# Reading a minibinder's interface, one mutant at a time

Our target was the hydrogenase maturation protease from Bacteroidota.

Target sequence: MKKTLIYGYGNAGRMDDGIGERFVEMMDKWIEEEKIENIFTDCNYQLNIEDAATVSEYDAVVFVDASIVEDVENFRLEKVEPNDATIEFTMHAVSTSYVIDLCKKIYSKTPEAYVLHVRAYEFDFSEEMTPKAVENMLDAFAFLKEFLKKQS

Starting minibinder sequence: GRRERRERAGRAVAELRVLLLGQLALEGKDPAAARAKKNRMIRVLRDNADLPDRRLPKMKKIVKQLP

Folding the sequences together gives this model.
Amino acid sequence: MKKTLIYGYGNAGRMDDGIGERFVEMMDKWIEEEKIENIFTDCNYQLNIEDAATVSEYDAVVFVDASIVEDVENFRLEKVEPNDATIEFTMHAVSTSYVIDLCKKIYSKTPEAYVLHVRAYEFDFSEEMTPKAVENMLDAFAFLKEFLKKQS
Amino acid sequence: GRRERRERAGRAVAELRVLLLGQLALEGKDPAAARAKKNRMIRVLRDNADLPDRRLPKMKKIVKQLP
């Protein structure tokens, strides 16, 4: 069974940017209810380059992030490849591909990595998500549970 | 207090990120300079060892992997 990390990120104080945190909370409940032993979670306000250390401990990683891109109608699972053609001078917009590339450079390991993009809409000061983003998140959660069952 | 410790941790993490990227850029080109950056990372981690920040242990794990 693959040791798998579900890593949600974003600011739960900014409406739909709380998708990552809320998703991880639902995942934790599912893991506990089903006594799942190979799936783990982590949550943070943003993706950081030192997360290369965290992802190096796993065979697979699924990042969960809010997306405002209209091509993502509800959610989309995308495979992540290592990529070092990123902003090397700034930590403001660290990409998942850059973190995976650092993991490869530092640890000589390339976890099987994905981003679960969840369509989002509002980012004002509030802990309340829009109803549509909640719906998308619940649909993405149902999808990911089935995806993970097939991967085990 | 808690605010001051959080700010110190944030500054330490920001410095470690810059040092890490510098070390990685120099490691095949100027090993002595890369090692100097690693040694500085070790000192920053030591000087802030008592701070309760989840990012610092991740940096410590990374430093152990550097040449």
């Amino acid at each position: 069974m693959k040791k798998t990390l579900i890593y949600g990120y974003g600011n739960a104080g900014r409406m739909d940017d709380g998708i990552g945190e809320r998703f991880v909370e639902m995942m934790d409940k599912w893991i506990e209810e089903e006594k799942i032993e190979n799936i783990f979670t982590d949550c943070n306000y943003q993706l950081n380059i030192e997360d290369a250390a965290t992802v190096s401990e796993y065979d697979a990683v699924v990042f969960v992030d809010a997306s405002i891109v209209e091509d993502v109608e509800n959610f989309r699972l995308e495979k992540v490849e290592p990529n070092d053609a990123t902003i090397e001078f700034t930590m403001h917009a660290v990409s998942t591909s850059y973190v995976i590339d650092l993991c490869k450079k530092i640890y000589s390991k390339t976890p099987e990595a994905y981003v679960l993009h969840v369509r989002a809409y509002e980012f004002d000061f509030s802990e309340e998500m829009t109803p549509k983003a909640v719906e998308n998140m619940l649909d993405a959660f149902a999808f990911l549970k089935e995806f993970l069952k097939k991967q085990s | 207090g808690r605010r001051e410790r959080r700010e110190r941790a944030g500054r330490a993490v920001a410095e470690l990120r810059v040092l890490l990227l510098g070390q990685l850029a120099l490691e095949g080109k100027d090993p002595a300079a890369a090692r100097a950056k690693k040694n500085r990372m070790i000192r920053v981690l030591r000087d802030n060892a008592d701070l309760p920040d989840r990012r610092l242990p991740k940096m410590k794990k990374i430093v152990k992997q550097l040449p």

Every structure and every effect on binding here was inferred by computation, and none was measured.

## 1. Position 20, asparagine

We began with L to N at position 20, in the binder's first helix. Under this mutant, interaction with the target was predicted to be strongly disfavoured relative to the starting design, our incumbent. The leucine had only grazed target I49, yet with asparagine no reliable binding pose emerged. Perhaps a polar amide was poorly suited to this greasy spot.

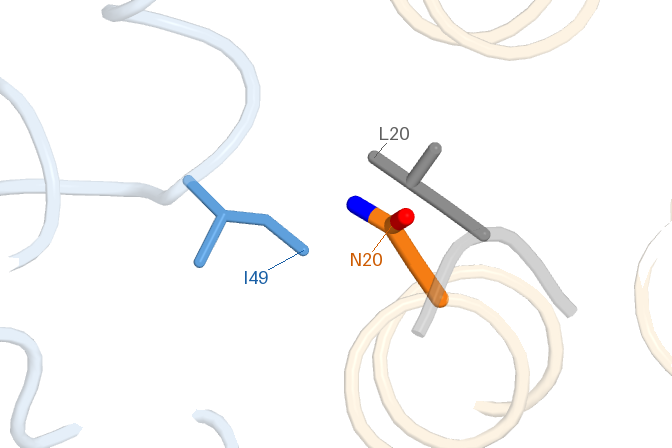
L to N at position 20 near target I49, with the old side chain in gray, the new in orange and the target residue in blue. In every panel, a dashed line is a polar contact in that particular model; the description keeps to bonds found in a majority of the models.

## 2. Position 20, isoleucine

Next came L to I at position 20. Versus the incumbent, this mutant was predicted to bind worse. Leucine's light touch on target I49 gave way to an uncertain pose. Isoleucine is just as hydrophobic, so shape may have mattered too: it branches closer to the backbone, which helices tolerate less well.

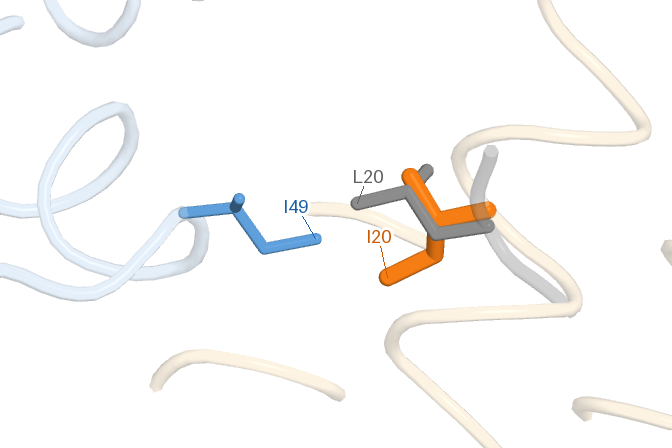
L to I at position 20, beside target I49.

## 3. Positions 54 and 65

This mutant paired R to K at position 54, in a loop, with Q to R at position 65, in the third helix. Predicted affinity declined from the incumbent's. Binder R54 had formed a salt bridge with target D42, whereas lysine hydrogen-bonded to target N44. Binder R65 still lay against target I106 and Y107, but binder L24 lost its contact with I106. Either loss could have contributed.

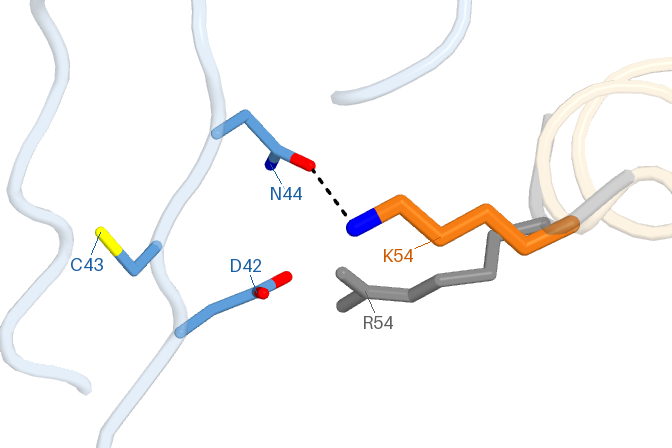
R to K at position 54, with target D42, C43 and N44.

## 4. Positions 13 and 58

Under V to R at position 13 and K to H at position 58, modelled binding was severely impaired. In the first helix, binder V13 had merely brushed target E50. In the third, binder K58 had rested on E50 and formed salt bridges with target D42 and D51. The mutant could not be placed reliably. Histidine, shorter and mostly neutral, probably suited those acids poorly, though the arginine may have shared the blame.

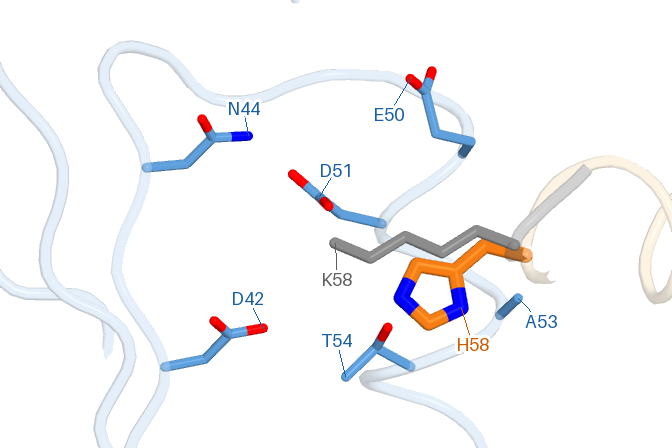
K to H at position 58, with target residues including D42, E50 and D51.

## 5. Positions 62 and 65

With I to K at position 62 and Q to V at position 65 swapped in, the design ended up a much weaker predicted binder. Both original third-helix residues had leaned on target I106 and Y107, and binder I62 also on target E50 and A53. No dependable pose remained. Burying a charge in that largely nonpolar patch was a plausible cost, but neither replacement was tested alone.

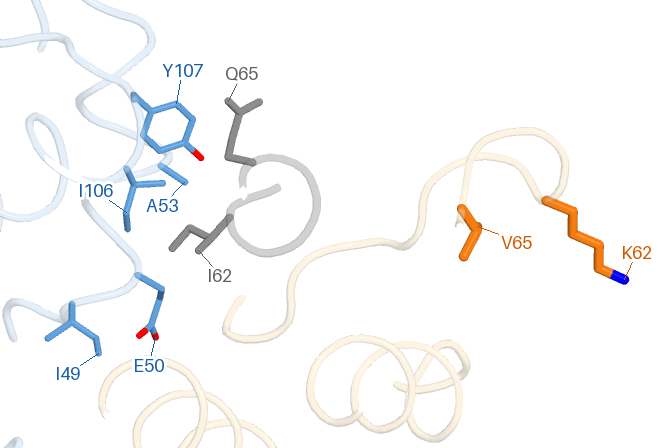
I to K at position 62 and Q to V at position 65, overlaid on the earlier pose near target A53, I106 and Y107.

## 6. Position 20, glycine

Under L to G at position 20, the computed interaction was strongly disfavoured, and the pose was unresolved. Losing a faint contact with target I49 hardly explained so much. Glycine removes the side chain and loosens helices, so, taken with asparagine and isoleucine, it suggested that leucine supported the binder's own structure.

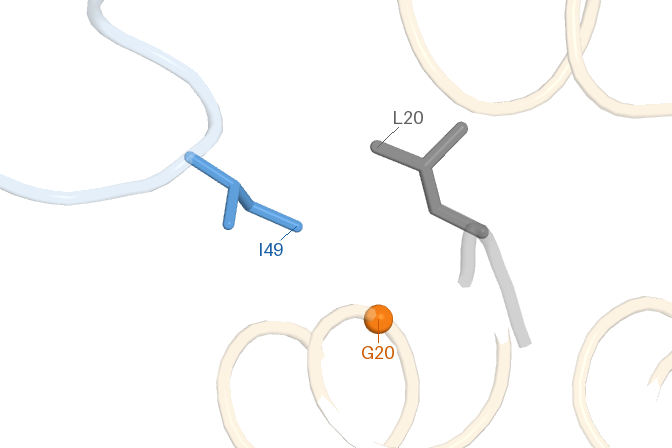
L to G at position 20, next to target I49.

## 7. Positions 20 and 21

Here L to F at position 20 came with L to Q at position 21. Against the incumbent, the pair was predicted to bind far worse. Binder L20 had skimmed target I49, while binder L21 had nestled against target I49 and Y98. The mutant had no trustworthy pose. The ring may have crowded the site, the amide may have spoiled hydrophobic packing, or both.

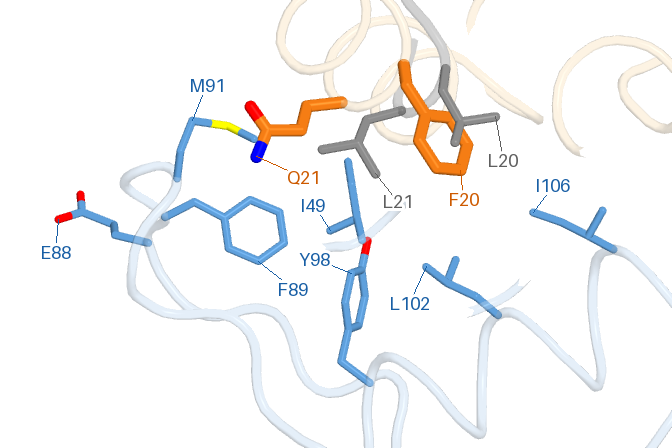
L to F at position 20 and L to Q at position 21, with target residues including I49, M91 and Y98.

## 8. Positions 24 and 61

For L to F at position 24 with K to L at position 61, expected affinity fell far below the incumbent's. Binder L24, in the first helix, had touched target I106, and binder K61, in the third, had paired with target E57. Leucine could not keep that salt bridge, and phenylalanine may have been too bulky, but with no clear pose these remained guesses.

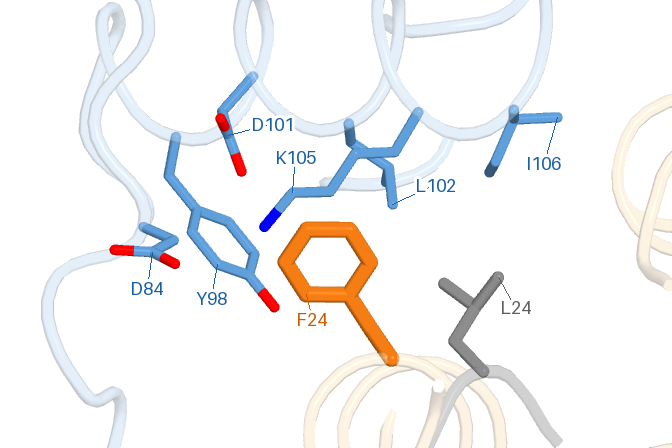
L to F at position 24, with target residues including L102, K105 and I106.

## 9. Positions 58 and 59

Under K to R at position 58 and M to F at position 59, predicted binding was impaired. Both original residues had sat against target E50, with the lysine also bridging to target D42 and D51. The mutant's placement was uncertain. Arginine preserved the charge, so the trouble may have been shape, whether of its broader tip or of the neighbouring ring.

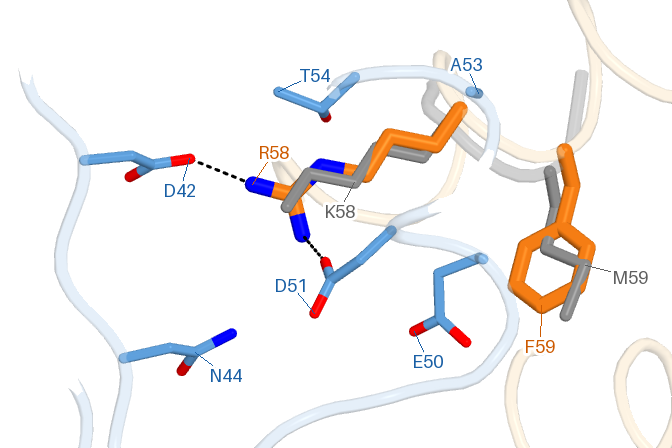
K to R at position 58 and M to F at position 59, near target D42, E50 and D51.

## 10. Position 21

Swapping in L to V at position 21 left a weaker binder in the prediction, so the starting design was still our incumbent. Leucine had reached target I49 and Y98, whereas valine gave no convincing pose. Being shorter and less comfortable in a helix, it probably filled that space less well.

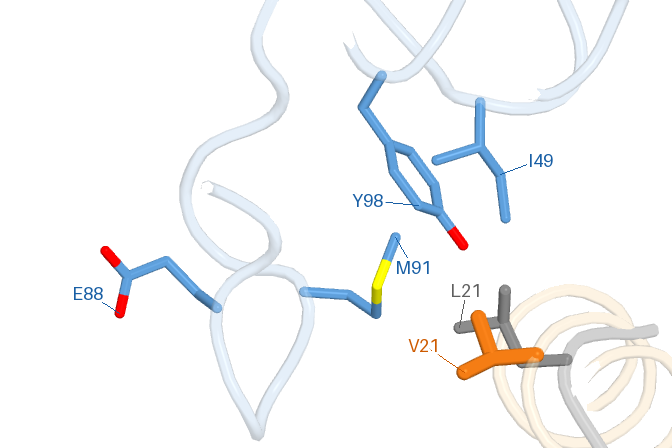
L to V at position 21, with target I49, E88, M91 and Y98.

## 11. Positions 52 and 55

Under P to I at position 52 and R to S at position 55, the predicted interaction was strongly favoured, and this mutant became the incumbent. In the third helix, binder R55 had simply rested against target E50; serine kept that contact and added a hydrogen bond. Binder R54 also settled against target N44. Loop position 52 made no lasting target contact before or after, but removing proline may have let the loop adjust, so the credit belonged to the pair.

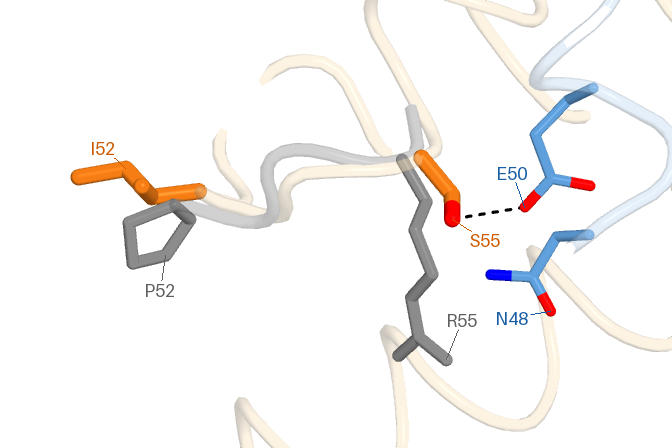
R to S at position 55 and P to I at position 52, with target N48 and E50.

## 12. Position 59

Then M to F at position 59 returned on its own. Versus the new incumbent, it was predicted to bind better, and it was carried forward. Like methionine, the ring lay against target E50, while binder L20 gained contact with target I106, perhaps through a shift between the helices. This cast suspicion on the arginine in mutant 9, although the background had changed since then.

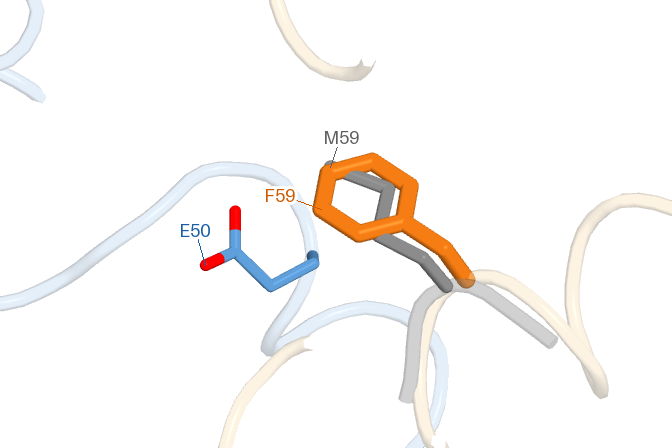
M to F at position 59, beside target E50.

## 13. Position 58

For K to N at position 58, computed affinity dropped steeply from the incumbent's. The lysine had been lying along target E50 and forming a salt bridge with target D51; asparagine yielded no reliable pose. Alongside the histidine and arginine mutants, this suggested a need for lysine's combination of charge, reach and slenderness.

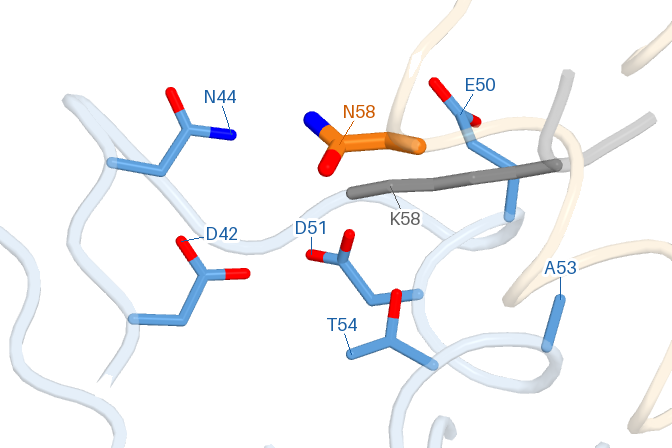
K to N at position 58, overlaid on the earlier pose near target D42, E50 and D51.

## 14. Position 2

Under R to E at position 2, early in the first helix, modelled binding was greatly impaired. The arginine had made no persistent contact with the target, yet the mutant could not be confidently positioned. The contacts did not explain this result.

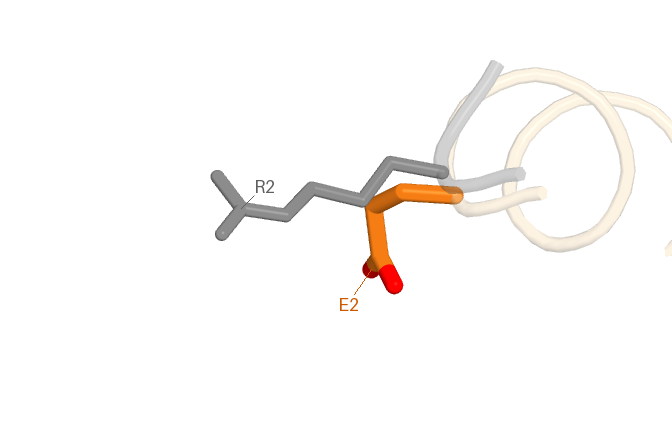
R to E at position 2, overlaid on the earlier pose, with no target residue near enough to draw.

## 15. Position 17

With R to F at position 17 swapped in, we got a far weaker predicted binder. This first-helix arginine had hydrogen-bonded to target N48, formed a salt bridge with target E50, and pressed against target N48, I49 and M91. Phenylalanine produced no credible pose, presumably because a ring could offer packing but none of the polar interactions.

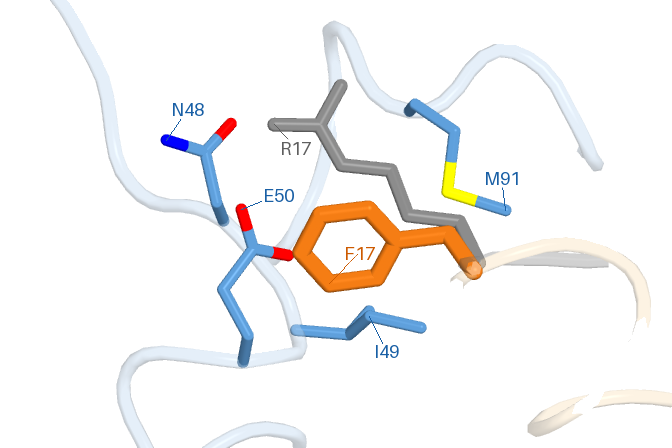
R to F at position 17, overlaid on the earlier pose with target N48, I49, E50 and M91.

## 16. Positions 27 and 46

Under E to A at position 27, in a loop, and R to E at position 46, in the second helix, the computed interaction was favoured, and both replacements joined the incumbent. Neither position steadily touched the target before or after, but binder K58 gained a hydrogen bond to target T54. The benefit was probably indirect and could not be assigned to either replacement.

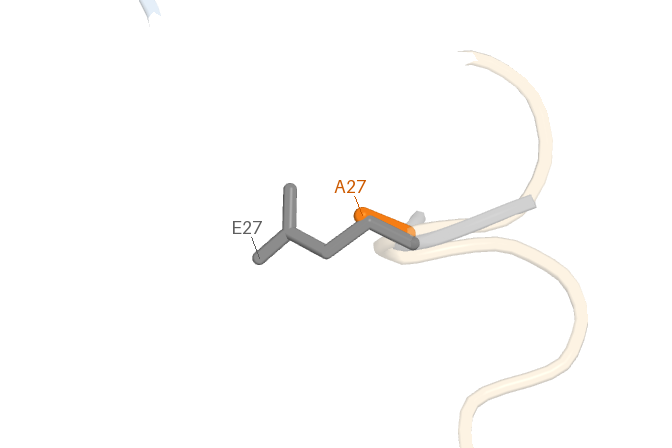
E to A at position 27, with no target residue close enough to show.

## 17. Positions 37 and 55

For K to Q at position 37 with S to R at position 55, predicted affinity declined from the incumbent's. Position 37, in the second helix, had no steady target contact either way. The restored arginine only grazed target E50, giving up serine's hydrogen bond, and binder R54 stopped packing against target N44. That mirrored mutant 11 and supported a role for serine, without isolating it.

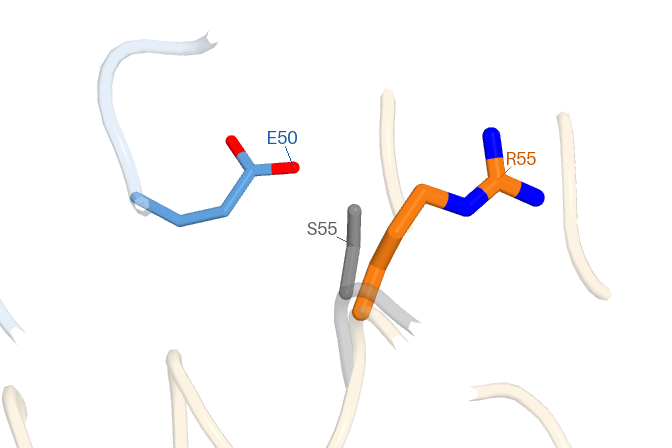
S to R at position 55, beside target E50.

## 18. Positions 17 and 21

Under R to K at position 17 and L to M at position 21, expected binding was impaired. Lysine kept the hydrogen bond to target N48 and contact with target I49, but lost the salt bridge to target E50 and the packing against target N48 and M91. Methionine held on to target I49 and Y98 but also let go of M91. Similar chemistry apparently could not substitute for the original shapes.

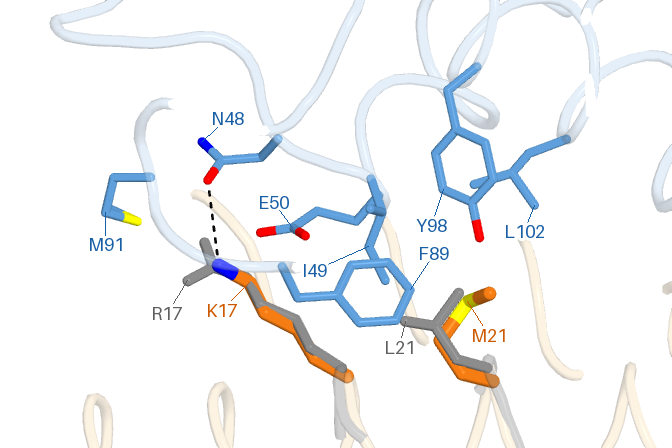
R to K at position 17 and L to M at position 21, near target N48, I49, E50, M91 and Y98.

## The resulting design and what the target favoured

The best design overall was mutant 16, predicted to bind far better than the start, with a confidently modelled interface. It carried E to A at position 27, R to E at position 46, P to I at position 52, R to S at position 55 and M to F at position 59.

Final sequence: GRRERRERAGRAVAELRVLLLGQLALAGKDPAAARAKKNRMIRVLEDNADLIDRSLPKFKKIVKQLP

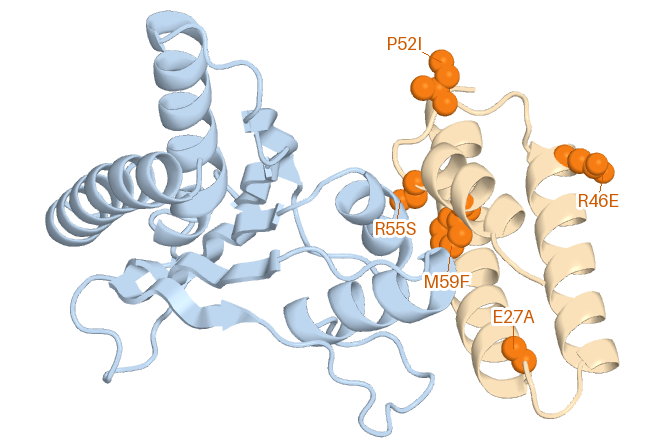
The whole final complex, with the target in pale blue, the binder in pale orange and side chains that differ from the start as orange spheres.

So what did this target want? Around its acidic residues, the predictions favoured precisely placed positive charges: binder R17 at target E50, binder R54 at target D42, binder K58 at target D51 and binder K61 at target E57. Beside target E50, they also favoured phenylalanine at binder position 59 and, on the evidence of paired replacements, a small hydrogen-bonding serine at 55.

On the target's hydrophobic surface, formed by I49, M91, Y98, I106 and Y107, the predictions favoured keeping binder leucines 20, 21 and 24, along with binder I62 and Q65. Binder L66 also met target I106 in the final complex.

They argued against polar, flexible or differently branched residues at binder position 20, a shorter side chain at 21, removing the charge at 17 or 58, and reversing it at 2. More tentatively, they discouraged a charge at 62. Even conservative replacements at the interface often lowered predicted binding, and positions away from it could shift the prediction in either direction.